Mutations in a minibinder directed at a minor tail protein from Vibrionaceae

The starting design is a helical minibinder of 79 residues, and it has no reliably predicted placement on its target, a minor tail protein from Vibrionaceae. All structures and effects on binding described here are computed predictions, not laboratory measurements.

Target sequence: MKKTLYKGFFIENKTGIPDDWKVLIRTHVLHGHLSAVKKSIDWWNETGTIIDPKEFGDMGESALNEKRSQFKSEEYKGFTIKNDTGEPKTWYCLYQGKLAKGSLSAIKSFLDKHEK

Starting design: SEELREAERAVSAFVRDARRRLREIRRRGDFKAAARLADRAADFLERYKDYESEAFLEVLEEIADLYLDLEDRERAANQ

Modelled complex:
Amino acid sequence: MKKTLYKGFFIENKTGIPDDWKVLIRTHVLHGHLSAVKKSIDWWNETGTIIDPKEFGDMGESALNEKRSQFKSEEYKGFTIKNDTGEPKTWYCLYQGKLAKGSLSAIKSFLDKHEK
Amino acid sequence: SEELREAERAVSAFVRDARRRLREIRRRGDFKAAARLADRAADFLERYKDYESEAFLEVLEEIADLYLDLEDRERAANQ
């Protein structure tokens, strides 16, 4: 069994499979790649909502290589839009339970079109 | 400061109560009680996230381990 501590959350992997890191956030058990689980923790701490680590996909694996010195965040129409890498097309935003991904302008245009 | 001392007392009281409840939950395998304790622990972590004592972190780990173990036992019992 492997364990790591991240911002007060204990993430564990009983099997050694790279996609089998687990964390408990309140009563929700989440699992996935370690970097994706850490992103779900960050999102929870900042927004109070849970994103399934699987929604991050390759973005979660990229963050594992970790040059996350370019973190950016923006509020737009009540939505939180984040970028962990500084690259122009890695912005993401939770919308109606699904993770919208792309450029900042594309996400803003999507939110404008769906007006809330 | 008095606010810091009050936070220390609240976290210490939570740690003592959580350890007692963990012993009871382990003995009975009470998944619902584990869920309530996990939820309360999450509230304390959010409120006191700037005050992470070693004892507090140990209890948070024990709660998570117990919850995950009880979840695993429920899956195994489903055979």
């Amino acid at each position: 069994m492997k364990k790591t501590l991240y911002k007060g959350f204990f993430i564990e992997n009983k099997t050694g499979i790279p996609d089998d890191w687990k964390v408990l956030i309140r009563t929700h058990v989440l699992h996935g790649h370690l970097s994706a689980v850490k992103k779900s923790i960050d999102w929870w701490n900042e927004t109070g909502t849970i994103i399934d680590p699987k929604e991050f996909g390759d973005m979660g694996e990229s963050a594992l290589n970790e040059k996350r010195s370019q973190f950016k965040s923006e509020e737009y129409k009540g939505f939180t839009i984040k970028n962990d890498t500084g690259e122009p097309k890695t912005w993401y935003c939770l919308y109606q339970g699904k993770l919208a991904k792309g450029s900042l302008s594309a996400i803003k245009s999507f939110l404008d079109k769906h007006e809330k | 400061s008095e606010e810091l001392r009050e936070a220390e007392r609240a976290v210490s009281a939570f740690v003592r109560d959580a350890r007692r409840r963990l012993r009871e939950i382990r003995r009975r395998g009470d998944f619902k009680a584990a869920a309530r304790l996990a939820d309360r622990a999450a509230d304390f972590l959010e409120r006191y996230k700037d005050y992470e004592s070693e004892a507090f972190l140990e209890v948070l780990e024990e709660i998570a381990d117990l919850y995950l173990d009880l979840e695993d036992r429920e899956r195994a019992a489903n055979q």

Each round mutates the template, meaning the best design so far, and is compared with it. Target residues are always identified as such, and all others belong to the binder.

Round 1 makes A38L in helix 2, where the alanine has no assignable contacts. The variant is inferior by the score. Its placement is also uncertain, so contacts cannot explain the difference.

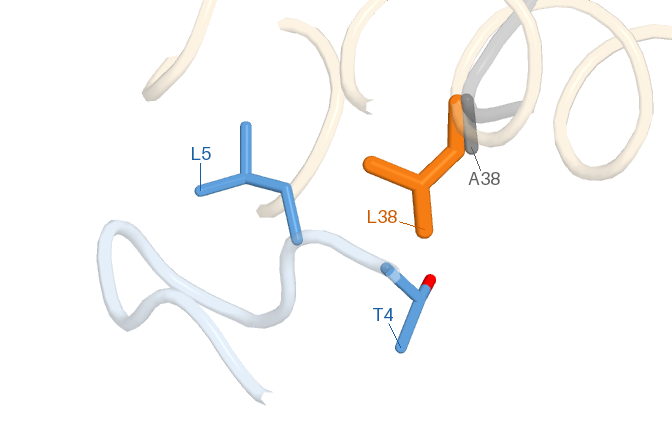
A38L near target T4 and L5, with the old binder laid onto the new pose, the old side chain gray, the new one orange and target residues blue. The close-ups each come from a single predicted structure, whose polar contacts are dashed; the text follows the consensus of the predictions, so the two can differ.

Round 2 combines A64I+E71F in helix 3, again at positions without established partners. Predicted affinity is lower, and the starting design remains the template. The complex is still poorly defined, and this round cannot separate the two mutations.

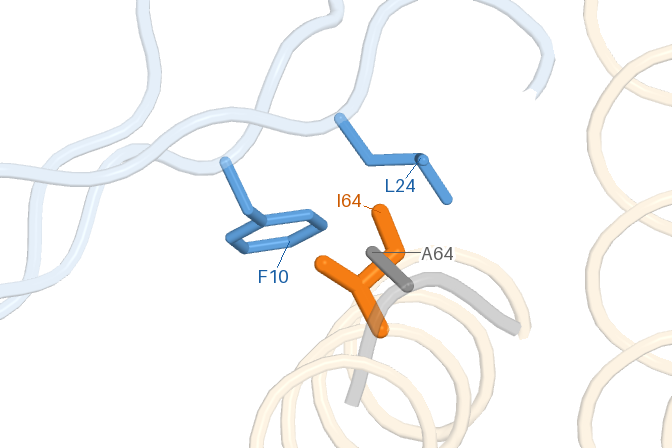
A64I with target F10 and L24.

Round 3 replaces the same glutamate on its own, as E71Y. The variant is predicted to bind more tightly and becomes the template. The binder now takes a definite position, with helices 2 and 3 facing the target and Y71 resting against target V29, a strand residue. An aromatic ring probably suits this nonpolar side chain better than a charged carboxylate does.

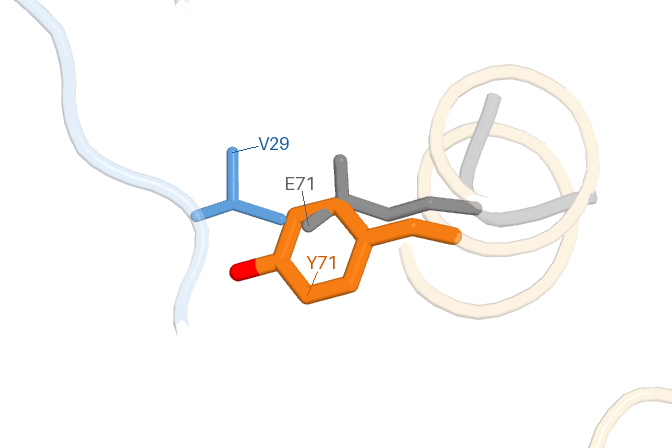
E71Y with target V29.

Round 4 introduces D72L in helix 3, where the aspartate forms a salt bridge with target K22. Predicted affinity is much lower. The binder loses its defined placement, which suggests that it depends on a charge pairing that leucine cannot supply.

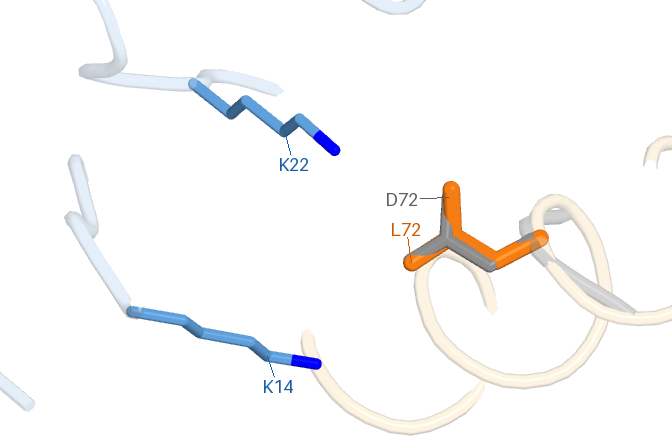
D72L with target K14 and K22, the variant laid onto the earlier design's pose.

Round 5 tests A42I+L60A. In helix 2, A42 lies against target R26, while L60 in helix 3 grazes target G8 and F10. The pair is predicted to be very harmful, and no dependable complex results. Isoleucine may crowd the target loop, or alanine may remove useful nonpolar surface, but neither effect is isolated.

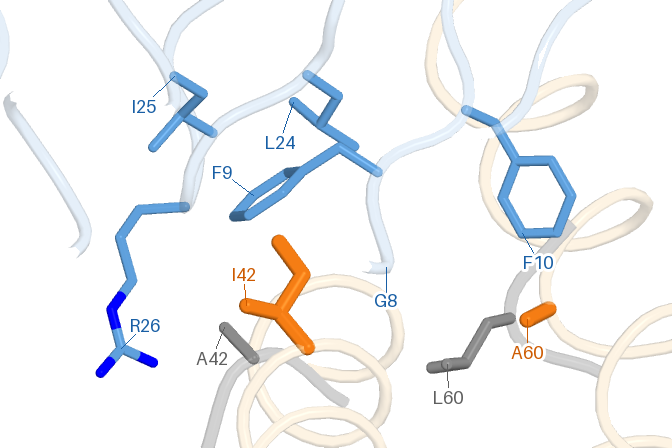
A42I+L60A with target G8, F9, F10, L24, I25 and R26.

In round 6, A38W replaces an alanine that makes only glancing contact with target L24 and R26. The variant is predicted to bind far more weakly and cannot be placed with confidence. Since leucine was also unfavorable here, the position may have little room for a larger side chain.

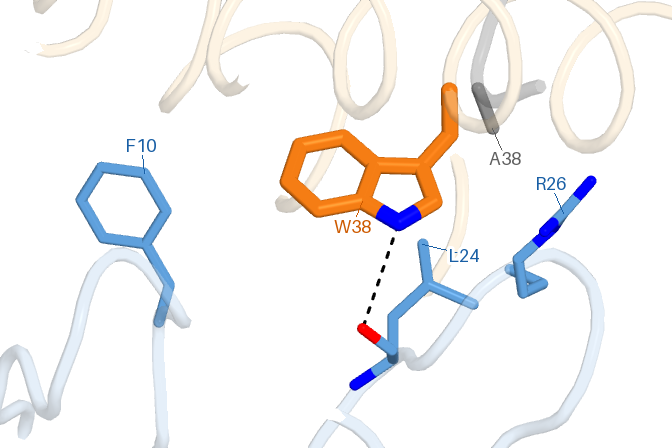
A38W with target F10, L24 and R26.

Round 7 pairs D39P+E61F. In helix 2, D39 makes a salt bridge and a backbone hydrogen bond with target R26. In helix 3, E61 forms a salt bridge with target K3 and leans on target F10. The variant is far inferior by the score, and its binding mode is unresolved. Both acidic groups are gone and proline tends to disrupt helices, so either mutation could be responsible.

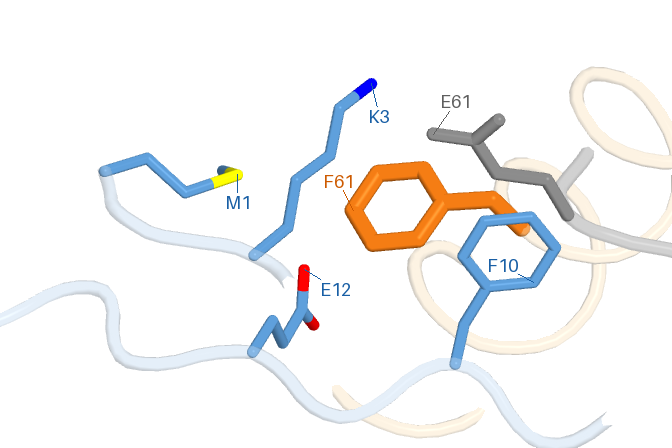
E61F with target M1, K3, F10 and E12.

Round 8 makes Y67F in helix 3. The tyrosine covers target L24, T27 and V29 and forms a hydrogen bond to the backbone of target T27. Predicted affinity is lower. Phenylalanine retains the same packing partners but lacks the hydroxyl, which points to the lost hydrogen bond as the cause.

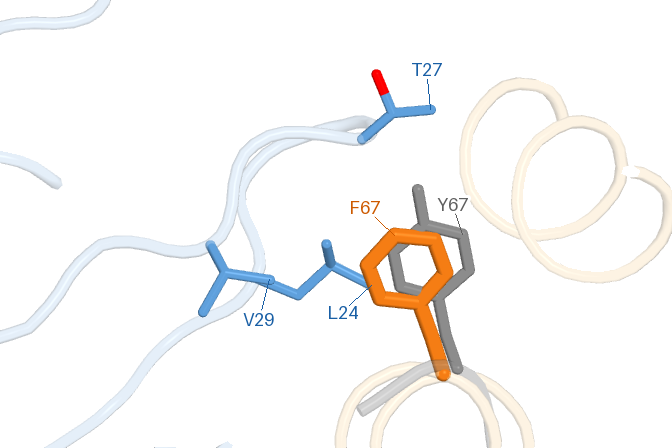
Y67F with target L24, T27 and V29.

Round 9 applies L60I+Y67I, changing the leucine that skims target G8 and F10 and the tyrosine that lies across target L24, T27 and V29. Binding is predicted to be much weaker, with no trustworthy placement. Losing both ring and hydroxyl at position 67 is a plausible reason, although L60I may contribute.

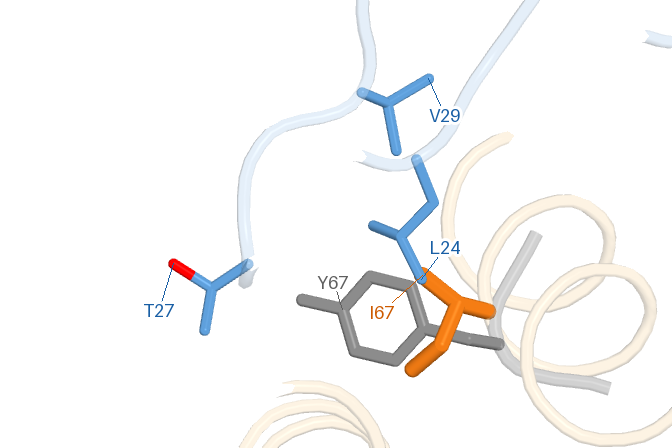
Y67I with target L24, T27 and V29.

Round 10 puts A42W at the alanine that rests on target R26. The mutation is predicted to be harmful, and the template still carries only E71Y. The variant's position on the target is uncertain. As with isoleucine, added bulk may keep helix 2 from approaching the target loop.

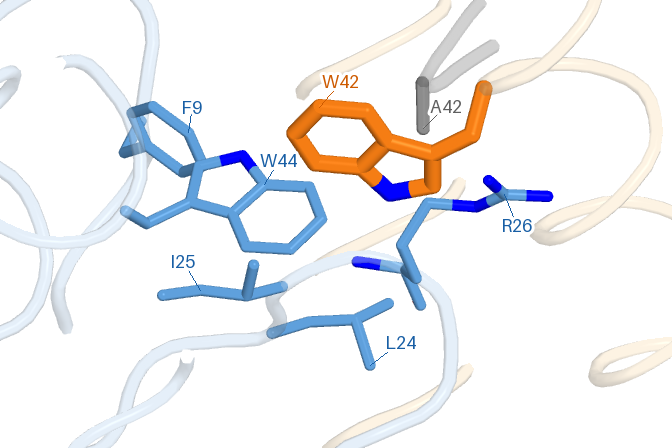
A42W with target F9, L24, I25, R26 and W44.

Round 11 combines D39E+K49R. D39 engages target R26 through a salt bridge and a backbone hydrogen bond, whereas K49, in a loop, has no consistent partner. The variant is superior by the score, and both mutations are carried forward. E39 keeps the salt bridge, loses the backbone hydrogen bond and comes against target T27, while R49 forms a hydrogen bond with N45 in a target helix. Arginine's long, hydrogen-donating side chain may extend the interface, but this round alone cannot assign the gain.

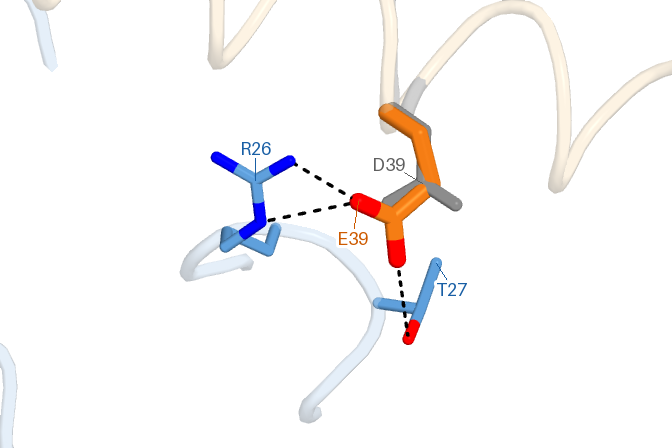
D39E with target R26 and T27.

Round 12 makes A64T in helix 3, where the alanine sits against target L24. Predicted affinity is higher, and this variant becomes the template. T64 only brushes target F10 and L24. Elsewhere, L60 settles onto target F10, and E39 loses its salt bridge with target R26. The threonine's own contacts do not explain the gain, which may come from a small shift in how the binder sits.

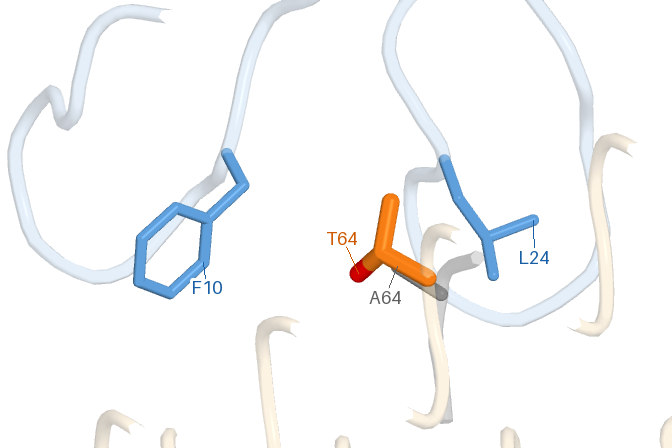
A64T with target F10 and L24.

In round 13, D69S replaces a helix 3 aspartate that forms a salt bridge with target K14. The mutation is predicted to be harmless but brings no clear gain, so D69 stays. Serine makes only marginal contact with that lysine. The template's D72 also pairs with target K14, which may make the charge at position 69 dispensable.

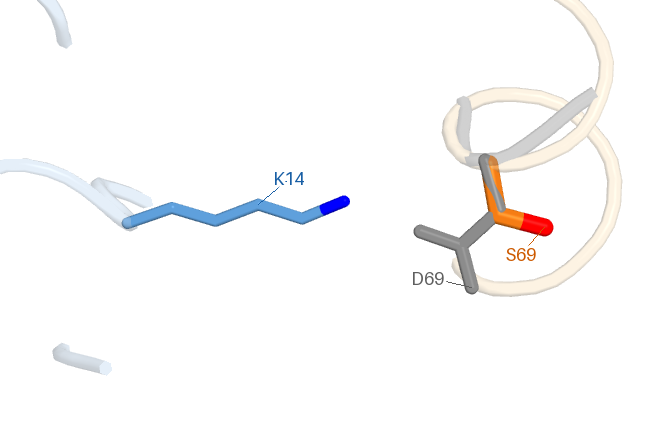
D69S with target K14.

Round 14 tests T64L+D72W. T64 lightly contacts target F10 and L24, and D72 forms salt bridges with target K14 and K22. The variant is predicted to bind far more weakly, and the complex is no longer well defined. Loss of the charge at position 72 would fit the result for D72L, though leucine at position 64 may also crowd the interface.

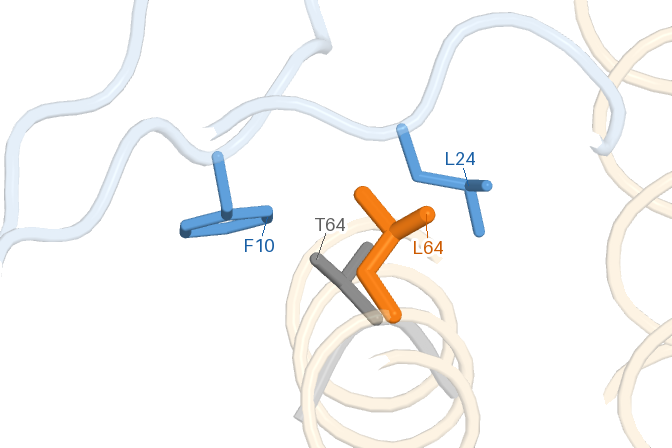
T64L with target F10 and L24, the variant laid onto the earlier design's pose.

Round 15 introduces L45M+L68F. In helix 2, L45 lies over target G8 and F9, and in helix 3, L68 meets target E12 and V29. Predicted affinity is essentially unchanged, and neither mutation is kept. M45 has the same partners as the leucine. F68 retains its predecessor's partners and also reaches target K22, V23 and L24, while D72 loses its salt bridge with target K14. The broader packing and the lost pairing may offset each other.

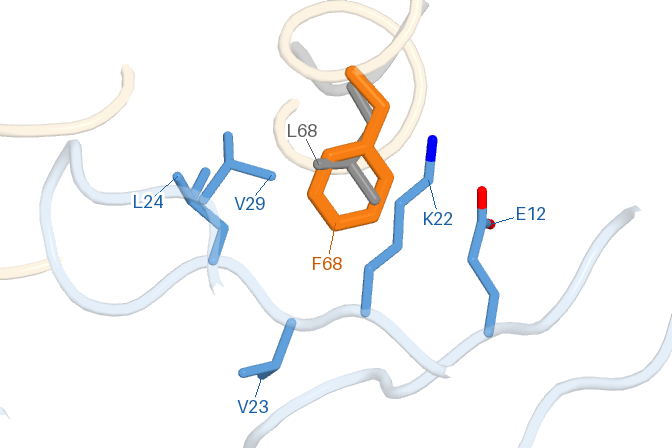
L68F with target E12, K22, V23, L24 and V29.

Round 16 applies E46I+E52R. E46 in helix 2 forms a salt bridge with target R26, and the loop residue E52 just reaches target G8. The variant is inferior by the score. I46 rests against target W44, R52 grazes target K7 and G8, and R49 loses its hydrogen bond to target N45. The new nonpolar contact apparently does not repay the lost polar ones, although the share of each mutation is unknown.

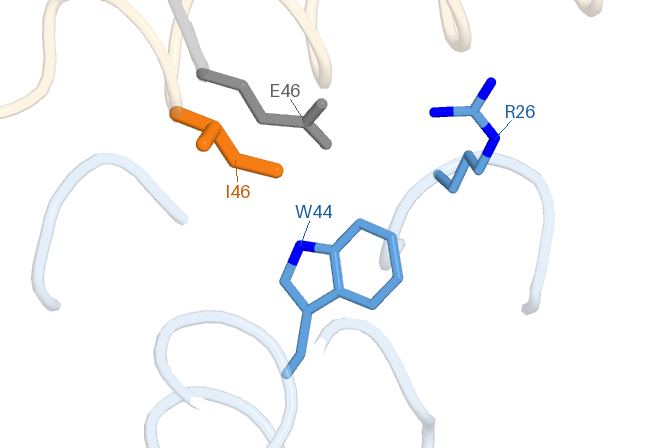
E46I with target R26 and W44.

Round 17 combines L57Y+L68V in helix 3. L57 has faint contact with target L5 and F10, while L68 sits against target E12 and V29. Predicted affinity is much lower. Y57 only skims target G8 and F10, V68 keeps target V29 but no longer reaches target E12, and the hydrogen bond from R49 to target N45 disappears. The shorter valine may leave a gap, or the tyrosine may shift the binder.

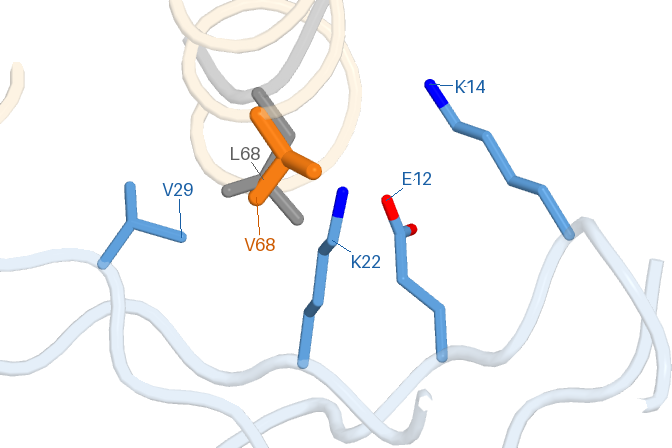
L68V with target E12, K14, K22 and V29.

Round 18 makes the reversion E39D, at a glutamate that now lies against target T27. The two designs are about level by the score, and the template keeps E39. Aspartate regains the salt bridge and backbone hydrogen bond with target R26. Either acid therefore seems to serve, which suggests that K49R supplied the gain in round 11, although that comparison preceded A64T.

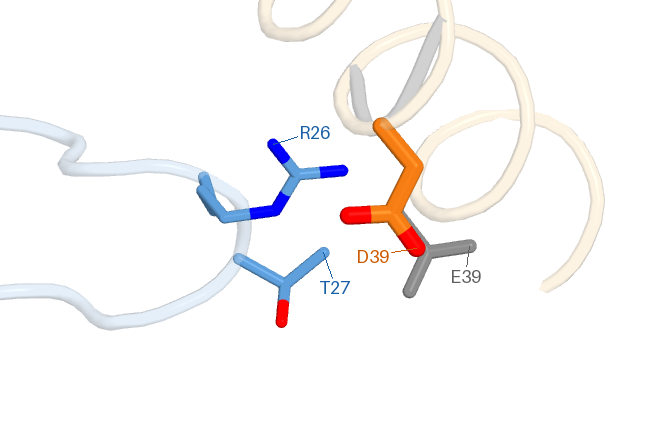
E39D with target R26 and T27.

Round 19 tests Y71F at the tyrosine resting on target V29. The mutation is predicted to be harmless, without a clear benefit, and Y71 is retained. Phenylalanine makes the same contact, so the ring appears to matter here and the hydroxyl does not, in contrast to position 67. This also makes A64I the likelier cause of the decline in round 2, albeit in a different background.

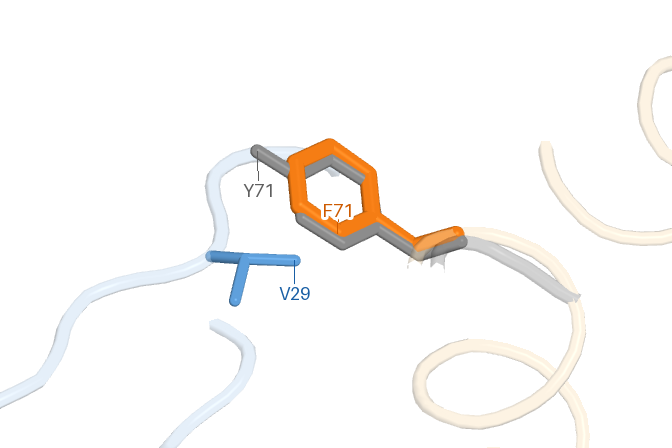
Y71F with target V29.

The best design overall is the template from round 12, which carries D39E+K49R+A64T+E71Y. It is far superior to the starting design by the score, and its interface is predicted with confidence.

Final design: SEELREAERAVSAFVRDARRRLREIRRRGDFKAAARLAERAADFLERYRDYESEAFLEVLEEITDLYLDLYDRERAANQ

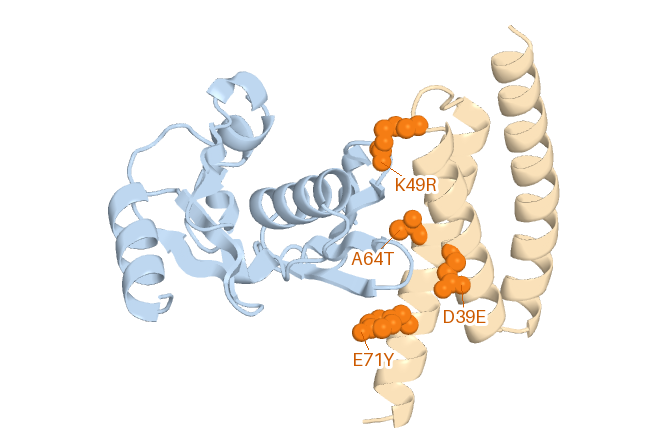
The whole final complex, with the target pale blue, the binder pale orange and the side chains that differ from the start shown as orange spheres.

Against this target, the predictions favor a nonpolar face on helix 3 that covers the target strand residues F10, L24 and V29. Position 71 suits an aromatic ring, either tyrosine or phenylalanine, whereas position 67 prefers tyrosine, whose hydroxyl reaches the backbone of target T27. Leucines at positions 60 and 68, together with L45 over target G8 and F9, complete the packing. Methionine at 45 and phenylalanine at 68 are tolerated together. Modest side chains fare best at the remaining close approaches, with alanine at 38 and 42 and threonine at 64.

Around this patch, the predictions favor acidic residues facing the target's basic ones. D72 pairs with target K14 and K22, E61 and D65 with target K3, and D43 and E46 with target R26. D43 and D65 are untested, and D65 also lies near the like charge of target E12. Arginine at 49 adds a hydrogen bond to target N45, while position 39 accepts either acid and position 69 accepts serine.

The predictions argue most directly against bulk at 38 or 42, loss of the Y67 hydroxyl and a hydrophobic replacement for D72. On the less certain evidence of paired mutations, they also disfavor proline at 39, leucine or isoleucine at 64, smaller side chains at 60 or 68, and nonpolar replacements for E46 or E61.